The target is S-adenosylmethionine decarboxylase proenzyme from Bacillaceae: MTKEGKHIIIDAFECNSTHLNDINFLEEMCKKAALDADMEILYSYFHQFHPQGVTGVLVLSTSHLSIHTWPEERYVSLDFYTCGTLELTPQVEFLIKELSSKQAMVYSISRGVSYPQSINCEELGS

The starting design is a 74-residue minibinder: GEERVREIIEEMKAFIRDLAAVLREHGLANYPFELEEIALDMAFSYIRREGIPRAEARRIIREVRAEIREVRRQ

Predicted starting complex, target first:
Amino acid sequence: MTKEGKHIIIDAFECNSTHLNDINFLEEMCKKAALDADMEILYSYFHQFHPQGVTGVLVLSTSHLSIHTWPEERYVSLDFYTCGTLELTPQVEFLIKELSSKQAMVYSISRGVSYPQSINCEELGS
Amino acid sequence: GEERVREIIEEMKAFIRDLAAVLREHGLANYPFELEEIALDMAFSYIRREGIPRAEARRIIREVRAEIREVRRQ
Repeated sequence: MTKEGKHIIIDAFECNSTHLNDINFLEEMCKKAALDADMEILYSYFHQFHPQGVTGVLVLSTSHLSIHTWPEERYVSLDFYTCGTLELTPQVEFLIKELSSKQAMVYSISRGVSYPQSINCEELGS
Repeated sequence: GEERVREIIEEMKAFIRDLAAVLREHGLANYPFELEEIALDMAFSYIRREGIPRAEARRIIREVRAEIREVRRQ
């Protein structure tokens, strides 16, 4: 582990609105993304809002993933905090595909005590 | 209303206690960024999704921060 961290923010637009209100689908999707990255899931908490919308968090051994959905806006906000050595591009692509997002903005923020900080932004779509 | 705000506060306190216990079990209790950041993110989600007025939102956040301090003393 380095003393550097990475914060990946995904704003996913034009998603499949049915999936965005399906708490079981969303929890399994997030768990698969974490497990495919060889992460240990320590705690999972997902909450269903009424009339719609889901909020969830996965606590991982050195990181966490949070998700917030707005089915009425076909929008999802995902945050992925991790140690700076993990490459998560496959997980980002998986999440966008599973949400059927036609347009997503992906921000990657590098943080640390001694390295140049950077912010990168990409537009992706499925 | 006032009853829903109290329910949110109690749900948030239970969540914070559960999360703190999990972090303690895995030797992560002194990892301050995880507990507070996750708890506040969850609280703001309740506030945003349920349209909680500003005054009550401040009360919810105050109660969440107090509970975080309490579990950290343990």

The site is mostly a face of β-strands. The binder's first helix lies against the target's Leu42, Tyr43, Tyr45, Val57 and Val59, while its second runs from the target's His64 past Thr55 and His68 to Phe49 and Trp70. Every structure here is predicted, and every statement about binding is inferred from those predictions, not measured. Each trial makes a replacement in the baseline, the best design so far.

What does E34T do in the second helix? Predicted affinity decreases. Glu34 hydrogen-bonds to the target's His64, whereas the shorter threonine finds no lasting partner. The binder's Arg48 also loses touch with target Trp70.

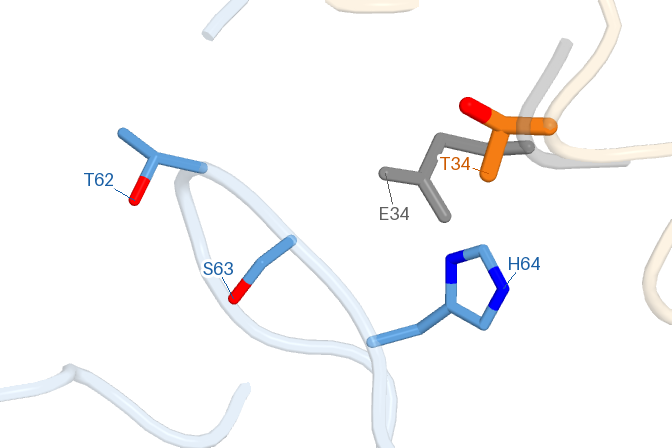
E34T, with the old side chain gray, the new one orange, and target Thr62, Ser63 and His64 blue. In every panel, a dashed line is a polar contact in that particular model; the text goes by what most predictions agree on, which may be fewer bonds.

How does H26F fare in the first helix? It is predicted to bind more weakly. Both rings rest against the target's Leu42, so the contacts do not explain the difference.

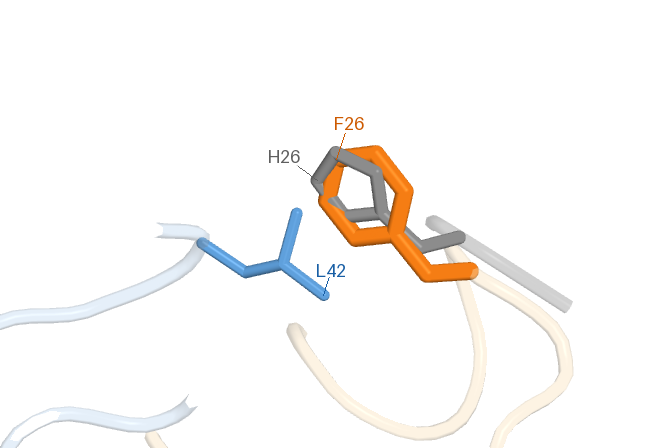
H26F beside target Leu42.

What about V22L, a turn earlier? The result is a large predicted loss. Leucine meets the target's Leu42 and Tyr43 as valine does, but the binder's Phe15 and Met42 lose target Val57, and its Asp18 loses target Tyr43. The longer side chain may push the helices out of position, and new hydrogen bonds from binder Arg49 do not compensate.

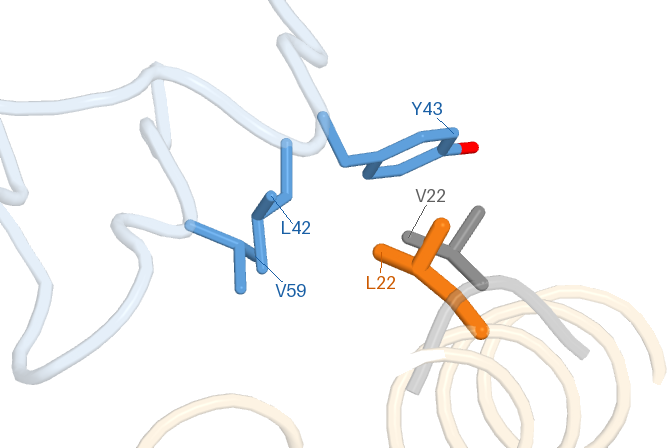
V22L with target Leu42, Tyr43 and Val59.

What happens when S45D puts a charge in the second helix? It is predicted to be damaging. Aspartate keeps serine's hydrogen bonds to target Thr55 and His68 and also reaches Phe49. Nearby contacts rearrange, however, with binder Met42 leaving target Val57, perhaps because the larger group crowds this spot.

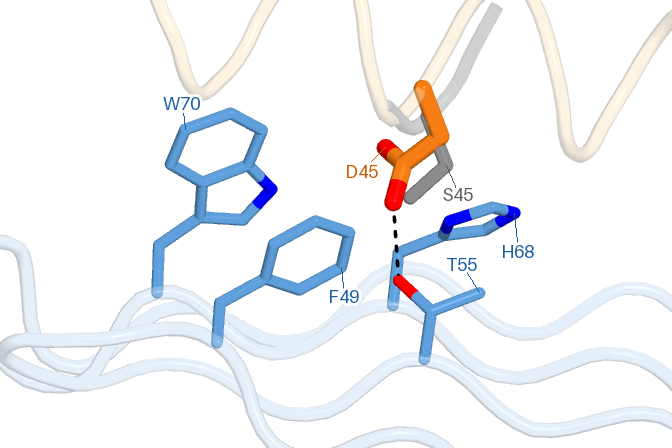
S45D among target Phe49, Thr55, His68 and Trp70.

How does E37L, on the same helix, compare? Predicted affinity decreases sharply. Glu37 only grazes the target's His64 and Tyr81, and leucine settles against neither. Binder Tyr31 gains a hydrogen bond to the backbone of target Ser61, but binder Glu34 loses its bond to target His64, which may be part of the cost.

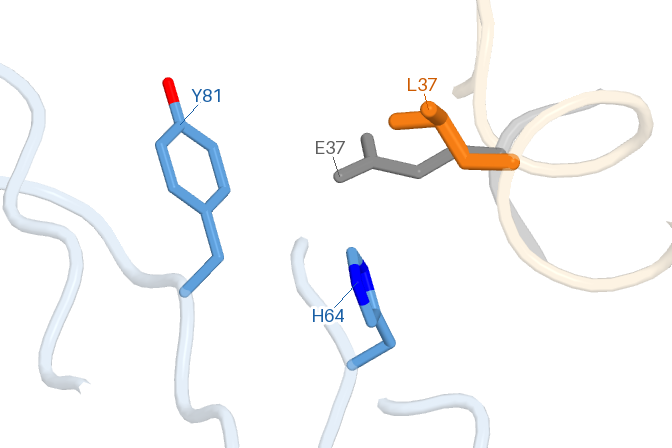
E37L near target His64 and Tyr81.

What comes of Y46F, which removes a hydroxyl from the second helix? It is predicted to bind more tightly and becomes the baseline. The ring still lies against the target's His47 and Phe49. Tyrosine's hydrogen bonds to target Tyr45 and His47 disappear, but the binder's Glu11 takes them over, and its charged carboxylate may be the better partner.

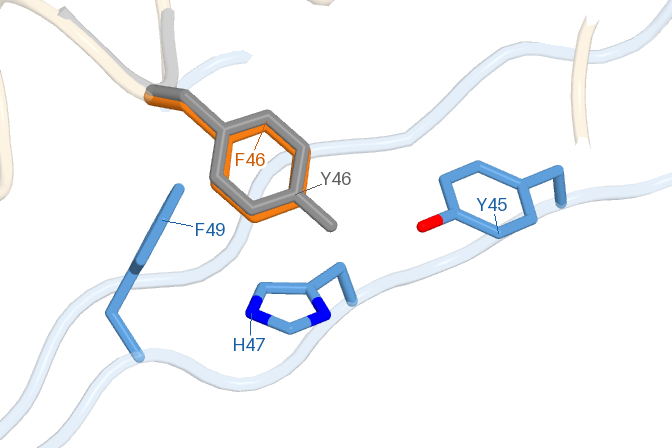
Y46F with target Tyr45, His47 and Phe49.

What does L28Y do in the loop between these helices? Predicted affinity is about the same, so leucine stays. Leu28 brushes the target's Leu42 and Ser61. Tyrosine leans on that serine and hydrogen-bonds to the backbone of target Ser63, without evident benefit.

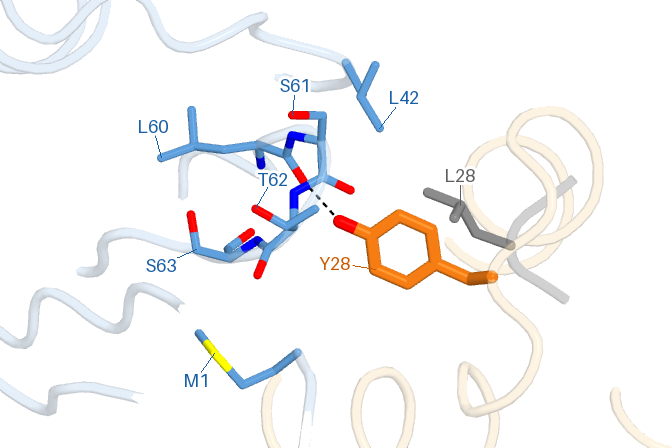
L28Y with target Met1, Leu42 and Leu60 through Ser63.

And E37D, which shortens an acid in the second helix? It is predicted to be tolerated, leaving the baseline unchanged. Aspartate gives up a glancing contact with target His64. Since leucine also lacks contact here and fares much worse, charge or polarity may matter more than reach.

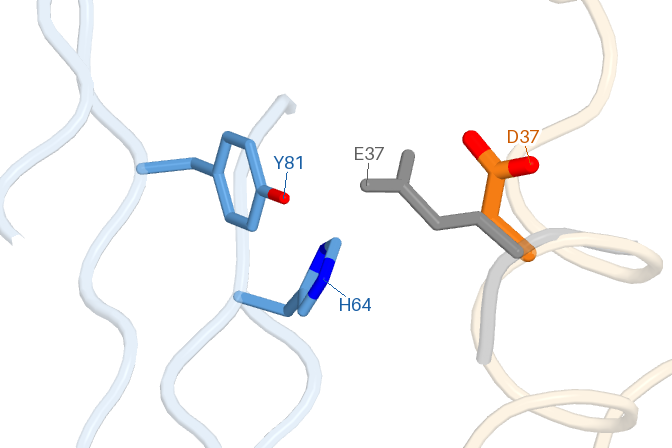
E37D near target His64 and Tyr81.

How does the first helix respond to H26V? The variant is inferior by the score. Valine retains histidine's contact with target Leu42, while the distant binder Glu11 loses its hydrogen bond to target His47. Together with H26F, this suggests that a purely hydrophobic side chain misses something histidine supplies.

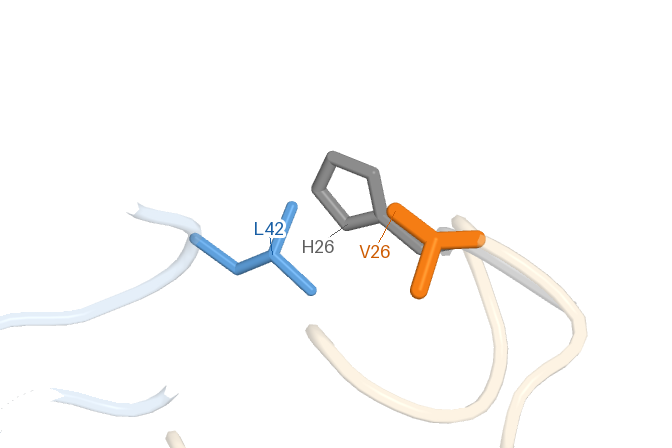
H26V beside target Leu42.

What follows from D41Y, in the middle of the interface? It is predicted to bind far more weakly. Aspartate's hydrogen bond to target His68 gives way to a ring pressed against Ser66 and His68. Binder Ser45 also loses its bond to that histidine, and binder Arg49 its salt bridge to target Glu72. The bulk probably disrupts this polar cluster.

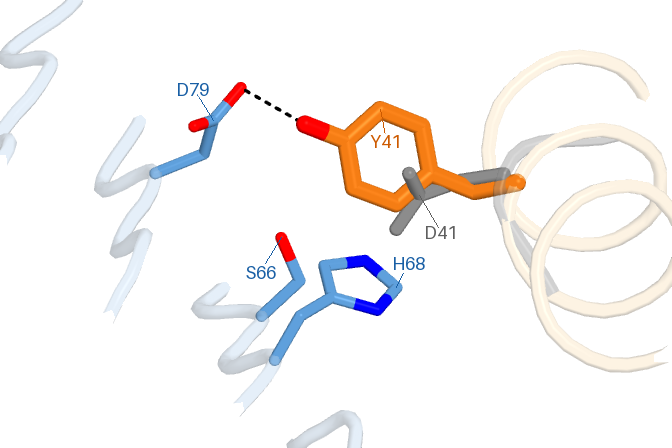
D41Y with target Ser66, His68 and Asp79.

What about R49H, farther along the second helix? It brings a predicted gain and joins Y46F in the baseline. Like arginine, histidine nestles against the target's Phe49 and Trp70. It trades the salt bridge to target Glu72 and a backbone hydrogen bond at Gln52 for a backbone bond at Thr69, while binder Asp41 gains a bond to target Ser66. A compact ring may suit this aromatic corner better.

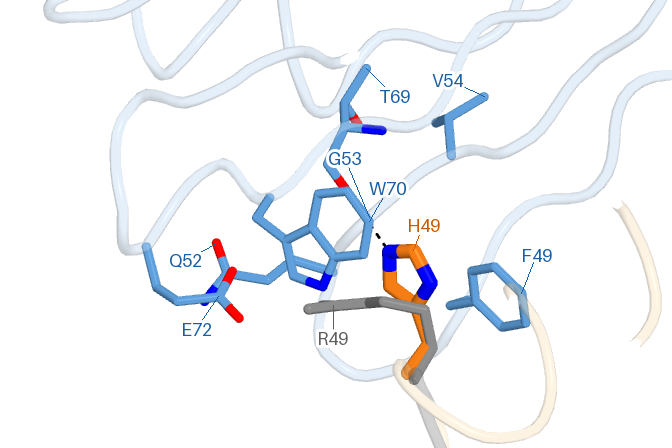
R49H with target Phe49, Gln52, Thr69, Trp70 and Glu72.

How does E34T fare on this baseline? Predicted affinity holds roughly steady, and glutamate stays. Threonine again forfeits the hydrogen bond to target His64. The earlier penalty does not recur, so the value of that bond seems to depend on the rest of the interface.

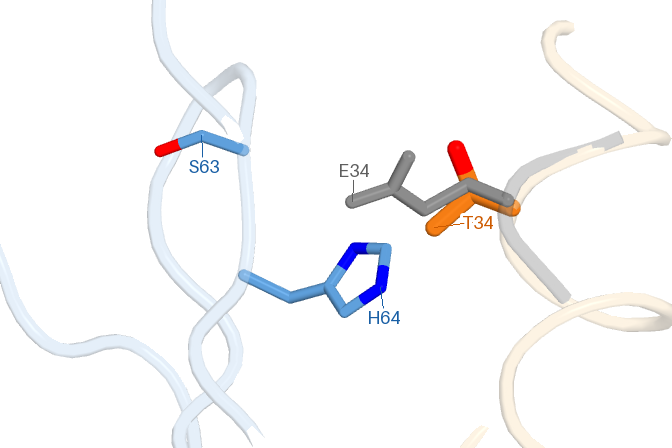
E34T near target Ser63 and His64.

And L28Y, on the same baseline? It is about level by the score and is not kept. Tyrosine preserves leucine's contact with target Ser61, bonds to its backbone and reaches target Leu42. Possibly offsetting this, binder Leu19 and Ser45 lose their close fit to target Val59 and Thr55, respectively.

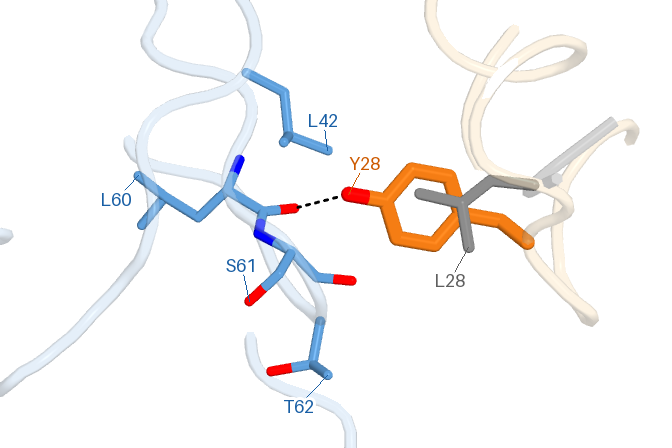
L28Y with target Leu42, Leu60, Ser61 and Thr62.

What if L28S shrinks that loop residue? The replacement is predicted to be tolerated, though it is not adopted. Serine lets go of target Ser61, suggesting that this contact contributes little.

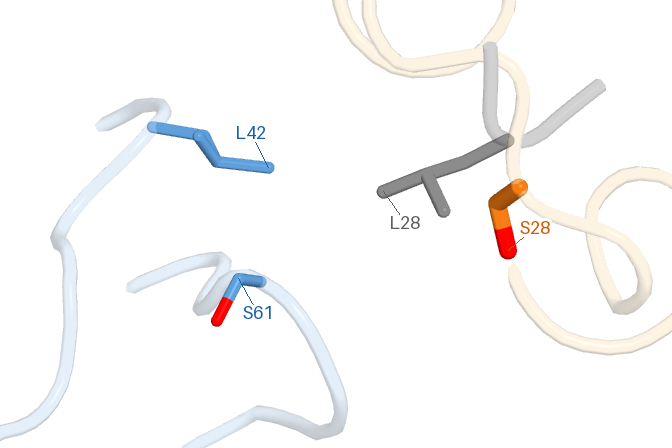
L28S near target Leu42 and Ser61.

What does D41S do at the center of the interface? Predicted affinity decreases. Aspartate now hydrogen-bonds to both Ser66 and His68 of the target, whereas serine holds only His68. Binder Leu19 also slips off target Val59. A branched carboxylate seems better able to span these polar partners.

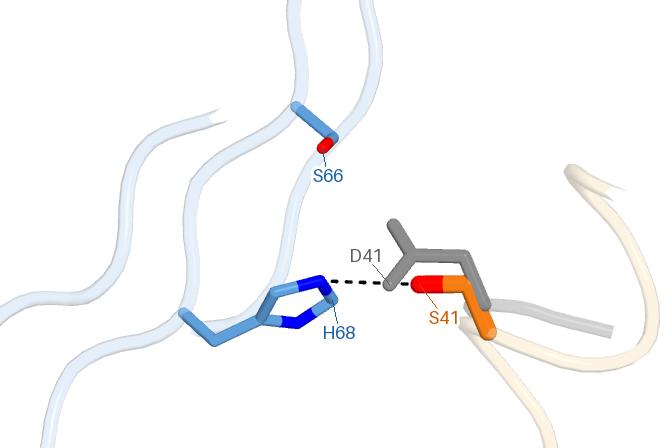
D41S with target Ser66 and His68.

How does S45Y fare, one turn along? It is predicted to be damaging. The ring lies against target His68 and Trp70, but serine's hydrogen bonds to target Thr55 and His68 vanish. So do those from binder Asp41 to target Ser66 and His68, again suggesting crowding.

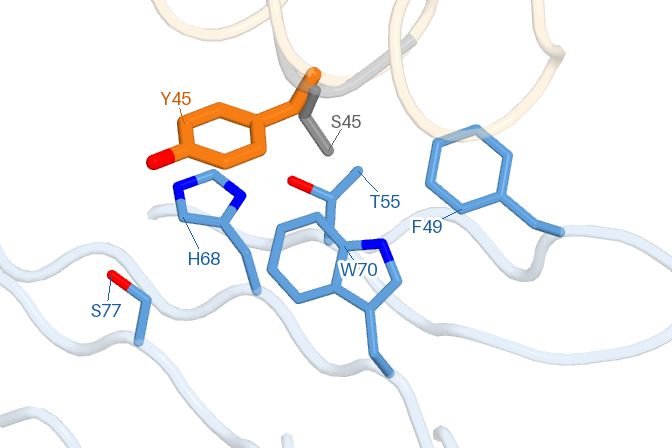
S45Y among target Phe49, Thr55, His68, Trp70 and Ser77.

What is the effect of M42L in the second helix? Predicted binding is essentially unchanged, and methionine stays. It stretches across the target's Tyr45, Thr55, Gly56 and Val57, of which leucine touches only Tyr45. Binder Phe15 loses target Val57 too, though a new hydrogen bond from binder Asp18 to target Tyr43 may compensate.

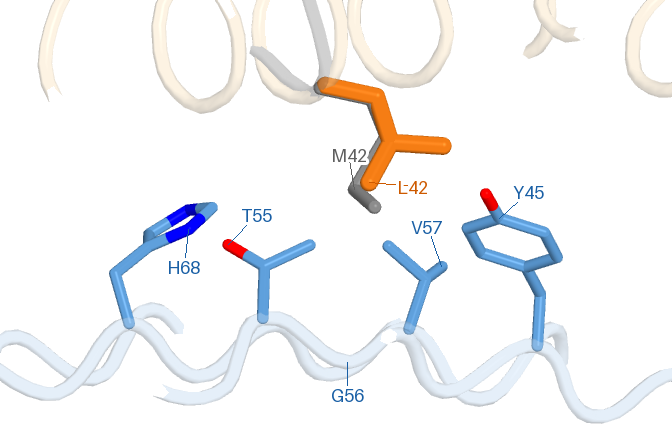
M42L with target Tyr45, Thr55, Gly56, Val57 and His68.

What happens when S45T adds a methyl group to that helix? The outcome is a predicted loss. Threonine touches target Phe49 and keeps the hydrogen bond to His68, but drops the one to Thr55. Binder Asp41 also loses target Ser66, and binder Glu50 loses target Phe49. Even this little extra bulk appears to disturb the fit.

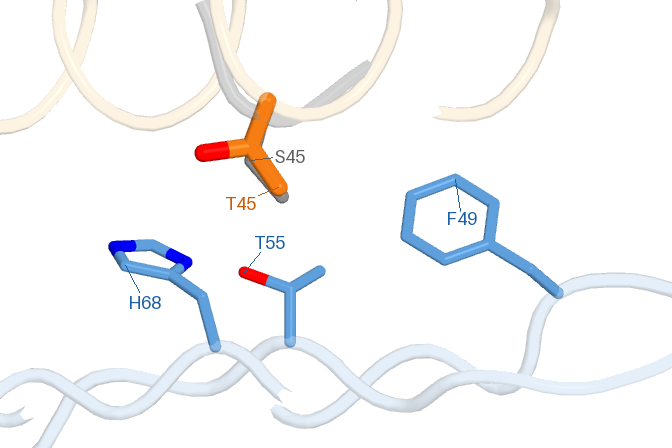
S45T with target Phe49, Thr55 and His68.

The best design overall carries Y46F/R49H, has a confidently modelled interface and is predicted to bind more tightly than the start: GEERVREIIEEMKAFIRDLAAVLREHGLANYPFELEEIALDMAFSFIRHEGIPRAEARRIIREVRAEIREVRRQ

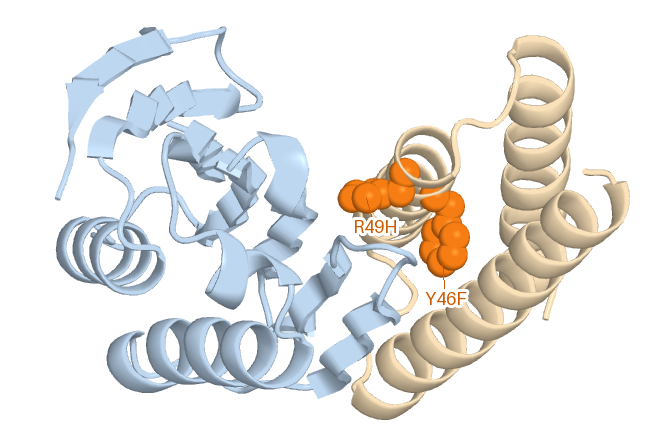
The final complex, with the target pale blue, the binder pale orange, and the Y46F/R49H side chains as orange spheres.

Against this target, the predictions favor a compact polar center flanked by hydrophobic contacts. The binder's Asp41 and Ser45 form that center, hydrogen-bonding to the target's Ser66, His68 and Thr55. Beside it, the preferred binder residues are phenylalanine at 46, which leaves target Tyr45 available to binder Glu11, and histidine at 49, against target Phe49 and Trp70.

On the first helix, the predictions favor Val22 and His26 against target Leu42. Binder Phe15, Leu19 and Ile38 cover the target's Val57 and Val59, although no trial tests them. Binder position 37 accepts either acid, 42 takes methionine or leucine, and 28 is permissive, while the need for Glu34 depends on context.

The replacements to avoid in the binder are leucine at 22 or 37, phenylalanine or valine at 26, tyrosine or serine at 41, and side chains larger than serine at 45.